Designing a minibinder against ppzD

Our target is ppzD, a 2-oxoglutarate-Fe(II) type oxidoreductase from Metarhizium majus. The site we are looking at combines helices and loops, with hydrophobic side chains lying among lysines and arginines.

Here is the target sequence: MRSVSPQSTMARIPERRVRTLDFAQFRHGEPSGSRGFCRELVDCLSSVGFVKIRNHGISGQEIENVFVMSQLFFSLPQAAKGKAAHPPEANPHRGYSYVGQEKLSRVKDYEKGKREITDVYDIKHYPIDRDARQESYDQGAAVDNLYPNRWPDEQDIPGFRVLMETFYERCHEVHQDILRAIAIGFDLSPSFLTDLCCQNTSELRLNHYPSVHPSSLRKGAKRISEHTDFGTVTLLFQDSVGGLEIEDQNTPGTYFPVLSERKSDIIVNIGDCIQRWTNDKIHSTSHRVVLPEDTDALTKDRYSVAYFGKPSRSQLVGSLREFVKEGEKPKYNDISAWQYNQEKLVLTY

And here is our 91-residue starting binder: MSEEELELFEGIAKLIDAIRKIGRYGYGNEEAHEEFREELRRLQRRFPQYNRFFDRMEEVINRVERREDWEDLVELIDLMDEFFEYLDRNL

Predicted starting complex, target first:
Amino acid sequence: MRSVSPQSTMARIPERRVRTLDFAQFRHGEPSGSRGFCRELVDCLSSVGFVKIRNHGISGQEIENVFVMSQLFFSLPQAAKGKAAHPPEANPHRGYSYVGQEKLSRVKDYEKGKREITDVYDIKHYPIDRDARQESYDQGAAVDNLYPNRWPDEQDIPGFRVLMETFYERCHEVHQDILRAIAIGFDLSPSFLTDLCCQNTSELRLNHYPSVHPSSLRKGAKRISEHTDFGTVTLLFQDSVGGLEIEDQNTPGTYFPVLSERKSDIIVNIGDCIQRWTNDKIHSTSHRVVLPEDTDALTKDRYSVAYFGKPSRSQLVGSLREFVKEGEKPKYNDISAWQYNQEKLVLTY
Amino acid sequence: MSEEELELFEGIAKLIDAIRKIGRYGYGNEEAHEEFREELRRLQRRFPQYNRFFDRMEEVINRVERREDWEDLVELIDLMDEFFEYLDRNL
Repeated sequence: MRSVSPQSTMARIPERRVRTLDFAQFRHGEPSGSRGFCRELVDCLSSVGFVKIRNHGISGQEIENVFVMSQLFFSLPQAAKGKAAHPPEANPHRGYSYVGQEKLSRVKDYEKGKREITDVYDIKHYPIDRDARQESYDQGAAVDNLYPNRWPDEQDIPGFRVLMETFYERCHEVHQDILRAIAIGFDLSPSFLTDLCCQNTSELRLNHYPSVHPSSLRKGAKRISEHTDFGTVTLLFQDSVGGLEIEDQNTPGTYFPVLSERKSDIIVNIGDCIQRWTNDKIHSTSHRVVLPEDTDALTKDRYSVAYFGKPSRSQLVGSLREFVKEGEKPKYNDISAWQYNQEKLVLTY
Repeated sequence: MSEEELELFEGIAKLIDAIRKIGRYGYGNEEAHEEFREELRRLQRRFPQYNRFFDRMEEVINRVERREDWEDLVELIDLMDEFFEYLDRNL
């Protein structure tokens, strides 16, 4: 009659605040099992805003190849990376951004605000730029003729473009599957969310955090900025170095680490657009990347790959009627996804 | 804002633009380094009261060109931020 002794249940419970779900149950499962998976997915996202997935359709070798190619790209001489440089105009991001570029942009915006006597910027409220030590490469859809990609010279890094274009499309497929699963988990048409994203504006980002000696950073400012993501969902691929933390929604201001059980697992989180559309039924959870608290050791280089799922640029991102019950007040007024992102980027930069 | 302060901030904007070119086109980019140094010399002559900042900027930009590493570029950007904090307190 006793199934578990008190002492065996008193064993330390593993820290499993972000669950791992098997996406094969959606992709290959029977209809009832697939619906059960979708409900569990929505439950995880509604409670934490983060989930890990496996068997999603991208192989471990494909993921490893992207990390190898990312390391090769960031190892190029600065002038070679600069051939793929982000254009001087702002958004969306395309191509290479050097270490310090974001920080310099904020210094420039502050100077311009001072000279033009405007209230647009307050440099004291941009904590991310004080400790940011990353470089990045940004890629959009190949068919986005409004904001074309900026590729390095093929001779400098052979095969980079083809590999990255292929990987982008694999991420797009996974993004579409996740949106279908979320819609089904809410008892909506499988196309309900994907229809809001019919213009593919999603972005893939390669990140490199160079090794630093912690003493070269300002004291007391070891934290890298907390933020939420703009879009629908983010697919995160990270190396084994760690440092990703998410906010505990029950204890605001407190963060805990997200650990992967397999290198091929994808960390998935909800962006602002999904939170707004669902009228807060799913939350966009604040997250950050930290350095080790022990400041005596040189940090290791860290690499990550993020696919930022995004709605169509003109898509309105206010509360959707399907998520607002009769008699409830919608929490979010309509604004286009493009305008919302522009406003969010100004606050972040 | 006085005409003198406007001249100072216009000079600083040119320094920032040269730093952008260095980061974007390569840490040893000769044209961008010459642009930075030319404007820095002008500021050193015109606003000698700020030379403790400008002289440090000159030291750091020379290291950026010589060592071609990101750490020196970030140090230069941090020095610009430090200078702006100083100006906020004193202008």

The binder meets the site mainly through helices 1 and 4. Every structure, and every gain or loss in binding, is a computed estimate rather than a measurement. Each mutant is made from, and compared with, the best design so far, which we call the parent.

1. We begin with F9W and I16K, in helix 1, and the prediction is that this mutant binds far less strongly than the parent. F9 has no lasting target contact, while I16 rests against the target's L104. The mutant has no reliable placement, so we can only infer that a charge beside that leucine, a bulkier ring at position 9, or both, may disturb the fit.

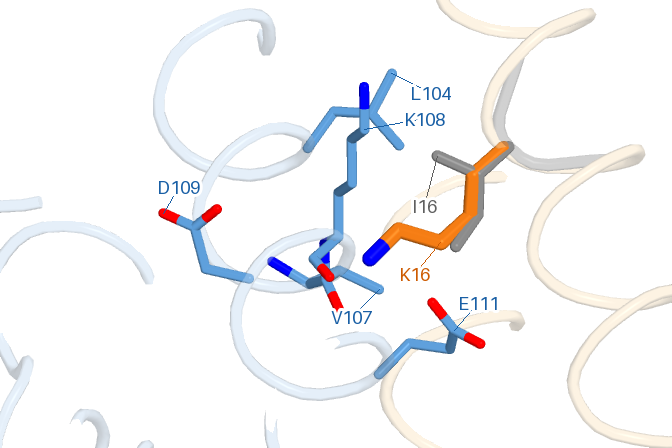
I16K laid onto the parent's pose, with the old side chain gray, the new one orange, and target residues including L104, V107 and K108 blue. Each close-up shows one of several predicted models, with close polar atoms joined by dashes; a bond that most other predictions lack is treated as absent in the text.

2. In the mutant with I16Y and W70Q, predicted binding is weaker. Besides I16 on the target's L104, the parent has W70, in helix 4, against the target's V99, R133, P210 and V212. The new arrangement is uncertain. Tyrosine may crowd the leucine, and glutamine lacks tryptophan's broad nonpolar face, but we cannot separate the effects.

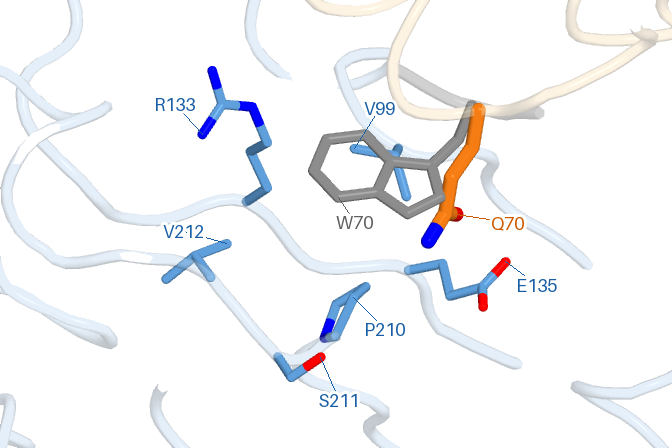
W70Q beside target residues V99, R133, P210 and V212.

3. With W70E and D78Q, the binder is expected to hold the target far less firmly. In the parent, D78 on helix 4 forms salt bridges with the target's K103 and R133. No dependable complex emerges for the mutant. Plausibly, it suffers from removing a well-paired charge while putting another into the largely nonpolar seat of W70.

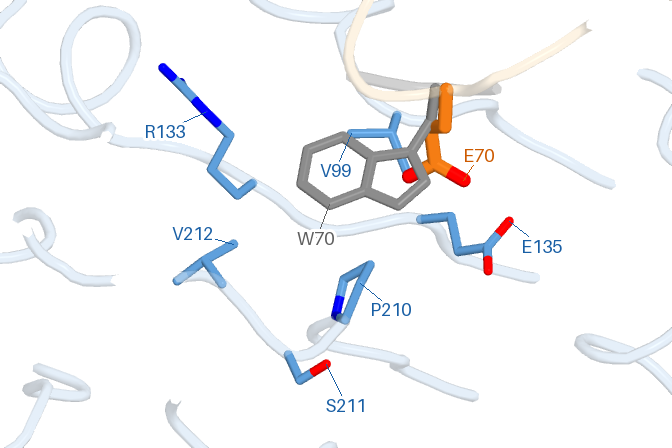
W70E laid onto the parent's pose, near target residues V99, R133, P210 and V212.

4. Upon F84M, in helix 4, the complex is predicted to form more readily. The phenylalanine has no consistent partner, whereas methionine lies against the target's Y110, perhaps because a flexible chain can reach where a rigid ring cannot. The binder also shifts, bringing F9, R24 and V74 onto the target's Y110, Y98 and K103, respectively, and parting its E85 from the target's R130. We carry F84M forward.

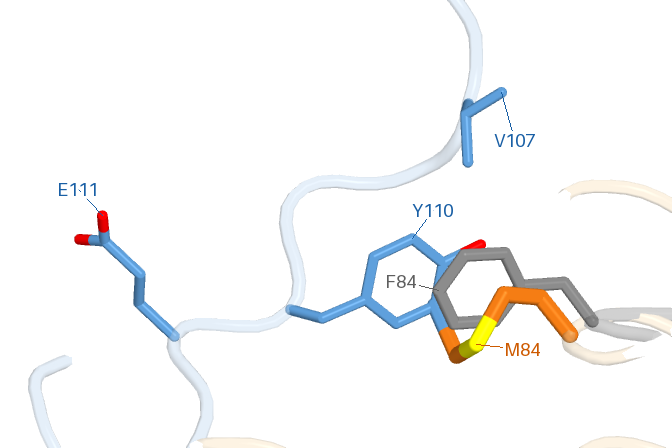
F84M with target residues V107, Y110 and E111.

5. It seems from the modelling that the R24K mutant binds less strongly than the parent. On helix 1, arginine leans on the target's Y98, while lysine meets the target's A85 instead. The binder moves, and its V74 leaves the target's K103. Since the charge is unchanged, arginine's longer reach or flat tip may be what matters.

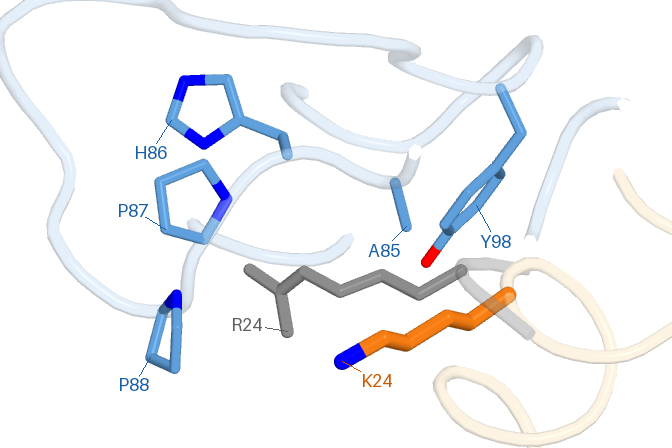
R24K with the target's Y98 and its loop from A85 to P88.

6. In the mutant carrying F9D and D78N, the computed association is weaker. F9's contact with the target's Y110 gives way to an aspartate near the target's E111, where like charges probably repel. Meanwhile, position 78 trades its salt bridge to the target's K103 for a hydrogen bond. Either change could be responsible, and a restored bridge from the binder's E85 to the target's R130 does not appear to compensate.

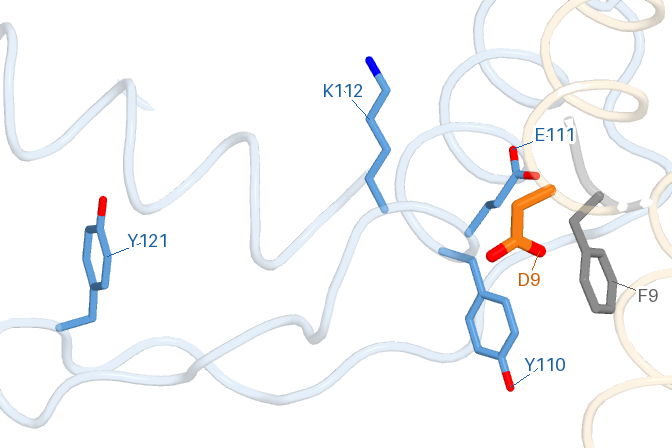
F9D near target residues Y110 and E111.

7. With A13G and R20W, both in helix 1, the binder is predicted to grip more firmly. R20 only grazes the target's Y98 and L104, but tryptophan settles against both and against the target's P88. Position 13 just brushes the target's E111 either way. The binder shifts, moving F9 from the target's Y110 to K114 and setting its L6 against the target's R115. The contacts point toward tryptophan, though neither change is tested alone. We keep both.

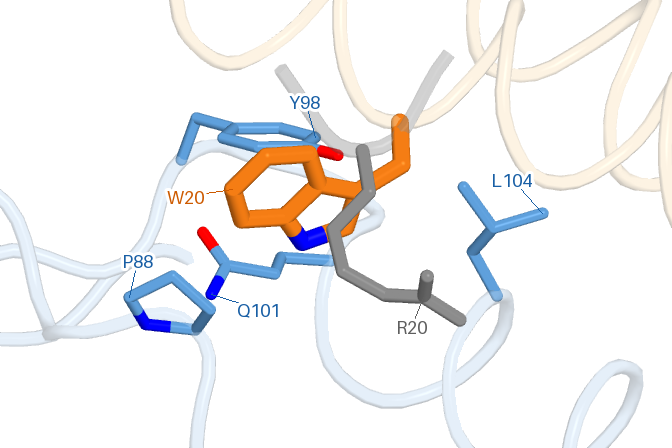
R20W among target residues P88, Y98, Q101 and L104.

8. Upon D81E, in helix 4, the complex is expected to form less readily. Both acids touch the target's K103 and V107 and pair with that lysine's charge. The longer glutamate even adds a salt bridge to the target's R130, so the contacts do not explain the loss.

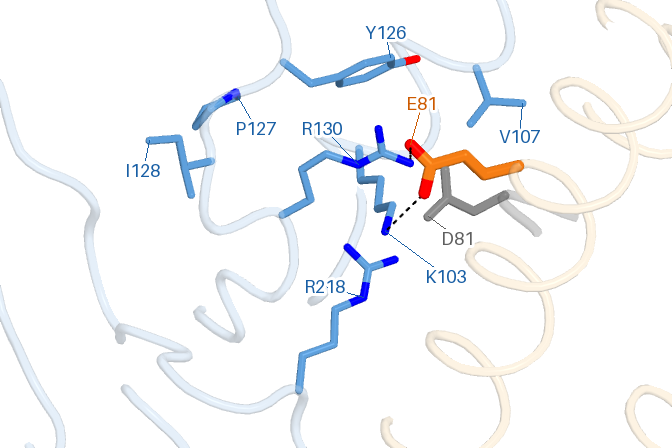
D81E with target residues K103, V107, Y126 and R130.

9. The mutant combining F9R and W70M appears, by prediction, to bind far less strongly. F9 now lies along the target's K114 and R115, where an arginine could be repelled. Methionine stays hydrophobic but would probably cover less of the target's V99, P210 and V212 than tryptophan does. Without a trustworthy structure, both explanations remain guesses.

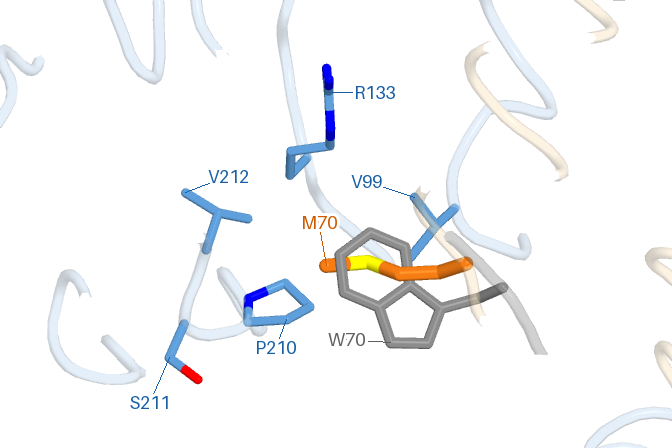
W70M beside target residues V99, R133, P210 and V212.

10. In the I77T mutant, modelled binding is far weaker. I77, on helix 4, fits against the target's G100, K103 and L104, and threonine no longer reaches the glycine. Because glycine has no side chain, a partner can come right up to the backbone there. The smaller, more polar threonine probably leaves that space poorly filled.

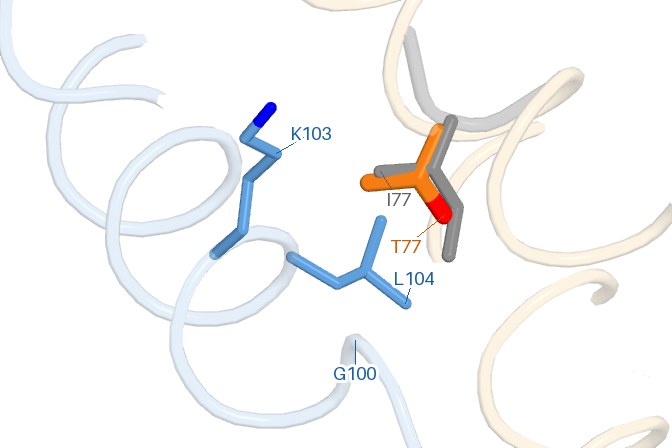
I77T facing target residues G100, K103 and L104.

11. With F9Q, the binder's predicted hold is far looser. Phenylalanine contacts the target's K114 and R115, while glutamine keeps only R115. This isolates position 9, and suggests that a nonpolar ring suits the long carbon stems of these charged residues better than an amide does.

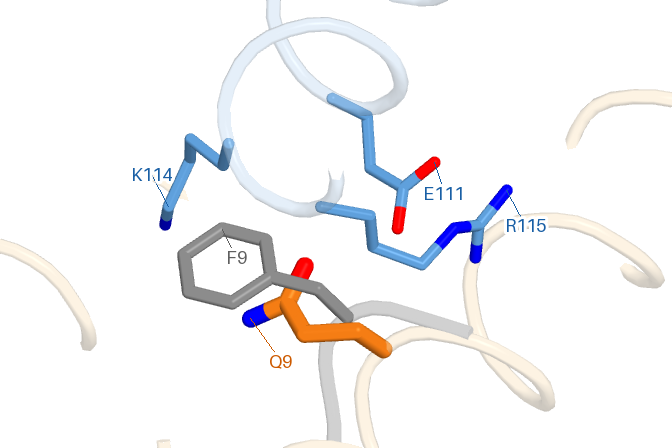
F9Q with target residues E111, K114 and R115.

12. Upon G23Y and R24A, in helix 1, the complex is computed to form far less readily. In the parent, G23 makes a backbone hydrogen bond to the target's Q78, and R24 touches the target's A85 and bonds to the backbone of its H86. The mutant cannot be placed with confidence. Tyrosine may be too large for so close an approach, and alanine cannot replace arginine's hydrogen bond.

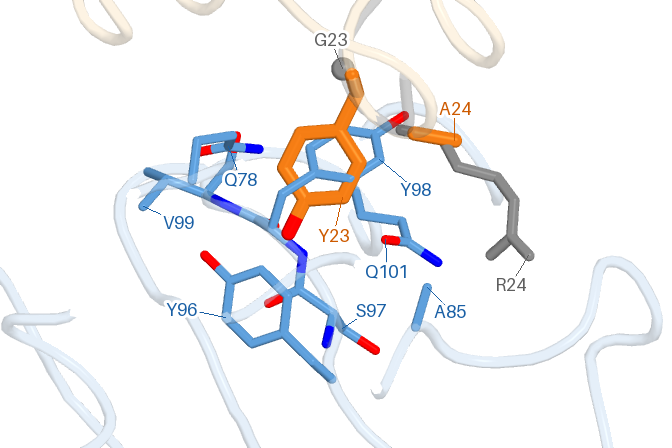
G23Y and R24A laid onto the parent's pose, near target residues Q78, A85 and Y98.

13. The calculations suggest that the mutant with E10Q and I77V binds far less strongly. Position 10, in helix 1, goes from skimming the target's E111 and R115 to resting on R115. Valine, like threonine, misses the target's G100, and the binder's G23 loses its bond to the target's Q78. Valine is nonpolar, so size may matter at position 77, although E10Q could share the blame.

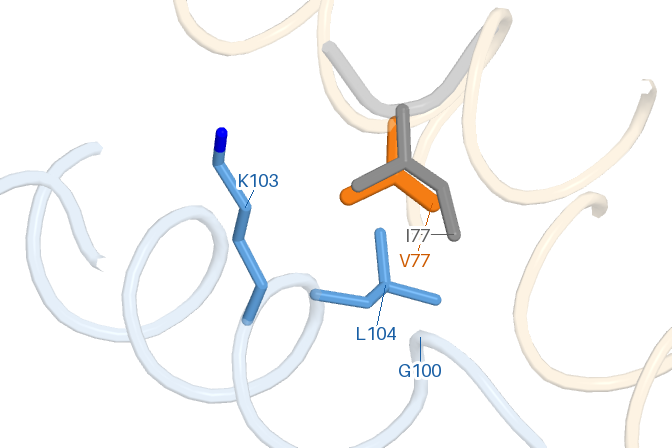
I77V facing target residues G100, K103 and L104.

14. In the mutant with R24Q and I77M, binding is predicted to be far weaker, and no convincing pose emerges. Glutamine may fall short of the target's H86 backbone, which arginine reaches. Unbranched methionine may not reproduce isoleucine's fit over the target's G100 and L104. We cannot say which matters more.

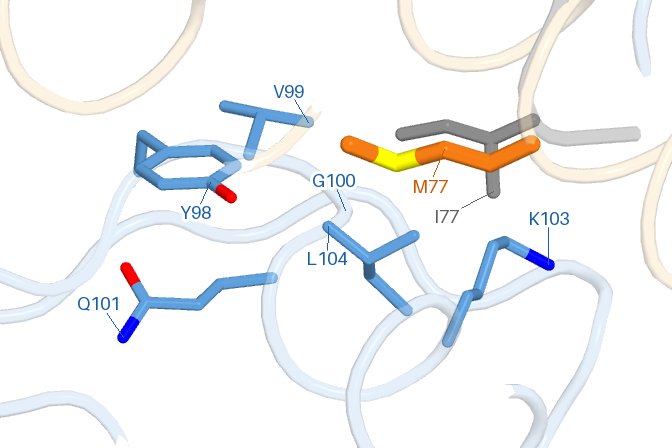
I77M with target residues Y98, G100, K103 and L104.

15. With W20D and D81E, the binder is expected to hold on more firmly. D20 exchanges tryptophan's broad contact for a hydrogen bond to the target's Y98, and the binder's R24 settles onto the target's P88 and Y98. E81 keeps the target's K103 and V107 and adds its Y126. D81E alone does worse in this same parent, so W20D makes the difference, at least alongside E81, perhaps by leaving room for R24. Both changes go forward.

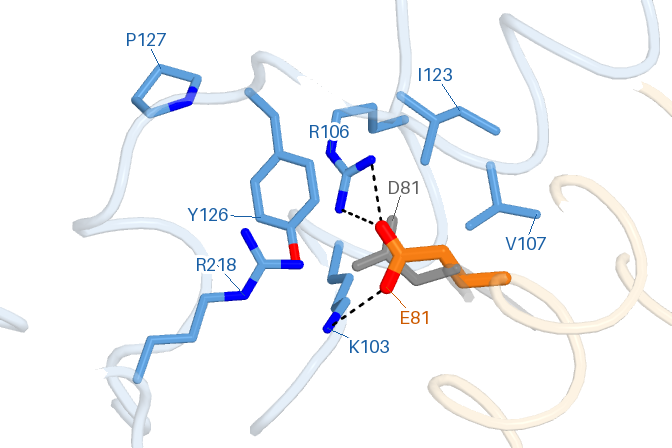
D81E with target residues K103, R106, V107 and Y126.

16. Upon G23Q and E81D, the complex is predicted to form far less readily. Q23 keeps the backbone bond to the target's Q78 and touches its Y98, but the binder's R24 and L73 lose that tyrosine. D81 gives up the target's Y126 and bridges to its R106 and R130 instead of K103. The binder's D17 also parts from the target's K108. Crowding around the tyrosine and rearranged charge pairs may both contribute, and we keep the parent.

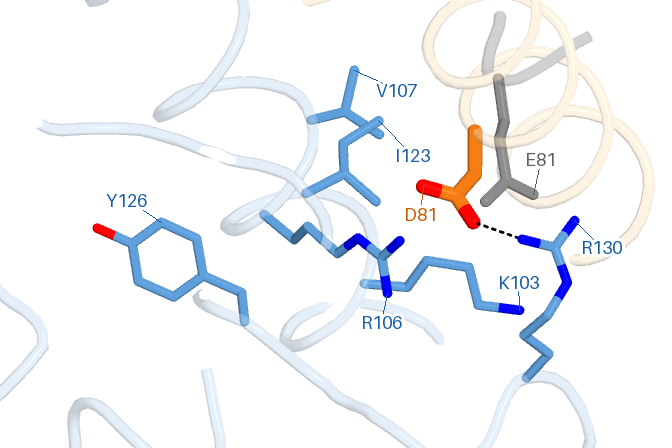
E81D with target residues K103, R106, Y126 and R130.

Our best design is therefore mutant 15, predicted to bind far better than the start, from which it differs by A13G, R20D, D81E and F84M.

Here is its sequence: MSEEELELFEGIGKLIDAIDKIGRYGYGNEEAHEEFREELRRLQRRFPQYNRFFDRMEEVINRVERREDWEDLVELIDLMEEFMEYLDRNL

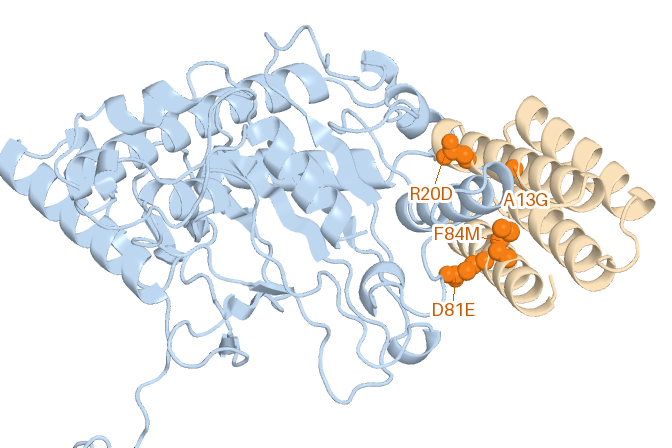
The whole final complex, with the target pale blue, the binder pale orange, and side chains that differ from the start as orange spheres.

So what does this target want from a binder? On helix 4, the predictions favor isoleucine at 77 over the target's G100 and L104, and methionine at 84 against its Y110. They also favor designs with tryptophan at 70, beside the target's V99 and P210, and aspartate at 78, paired with its K103 and R133, though that evidence comes from combined changes.

On helix 1, they favor phenylalanine at 9 along the target's K114, and arginine at 24 by its H86 and Y98. Aspartate at 20 and glutamate at 81 are favored as a pair. More tentatively, position 16 should stay aliphatic against the target's L104, and position 23 should stay glycine.

The predictions argue against polar or charged replacements at 9, 16, 70 and 77, a shorter side chain at 24 or 77, and bulk at 23. They also caution us against choosing a change simply because it adds a salt bridge.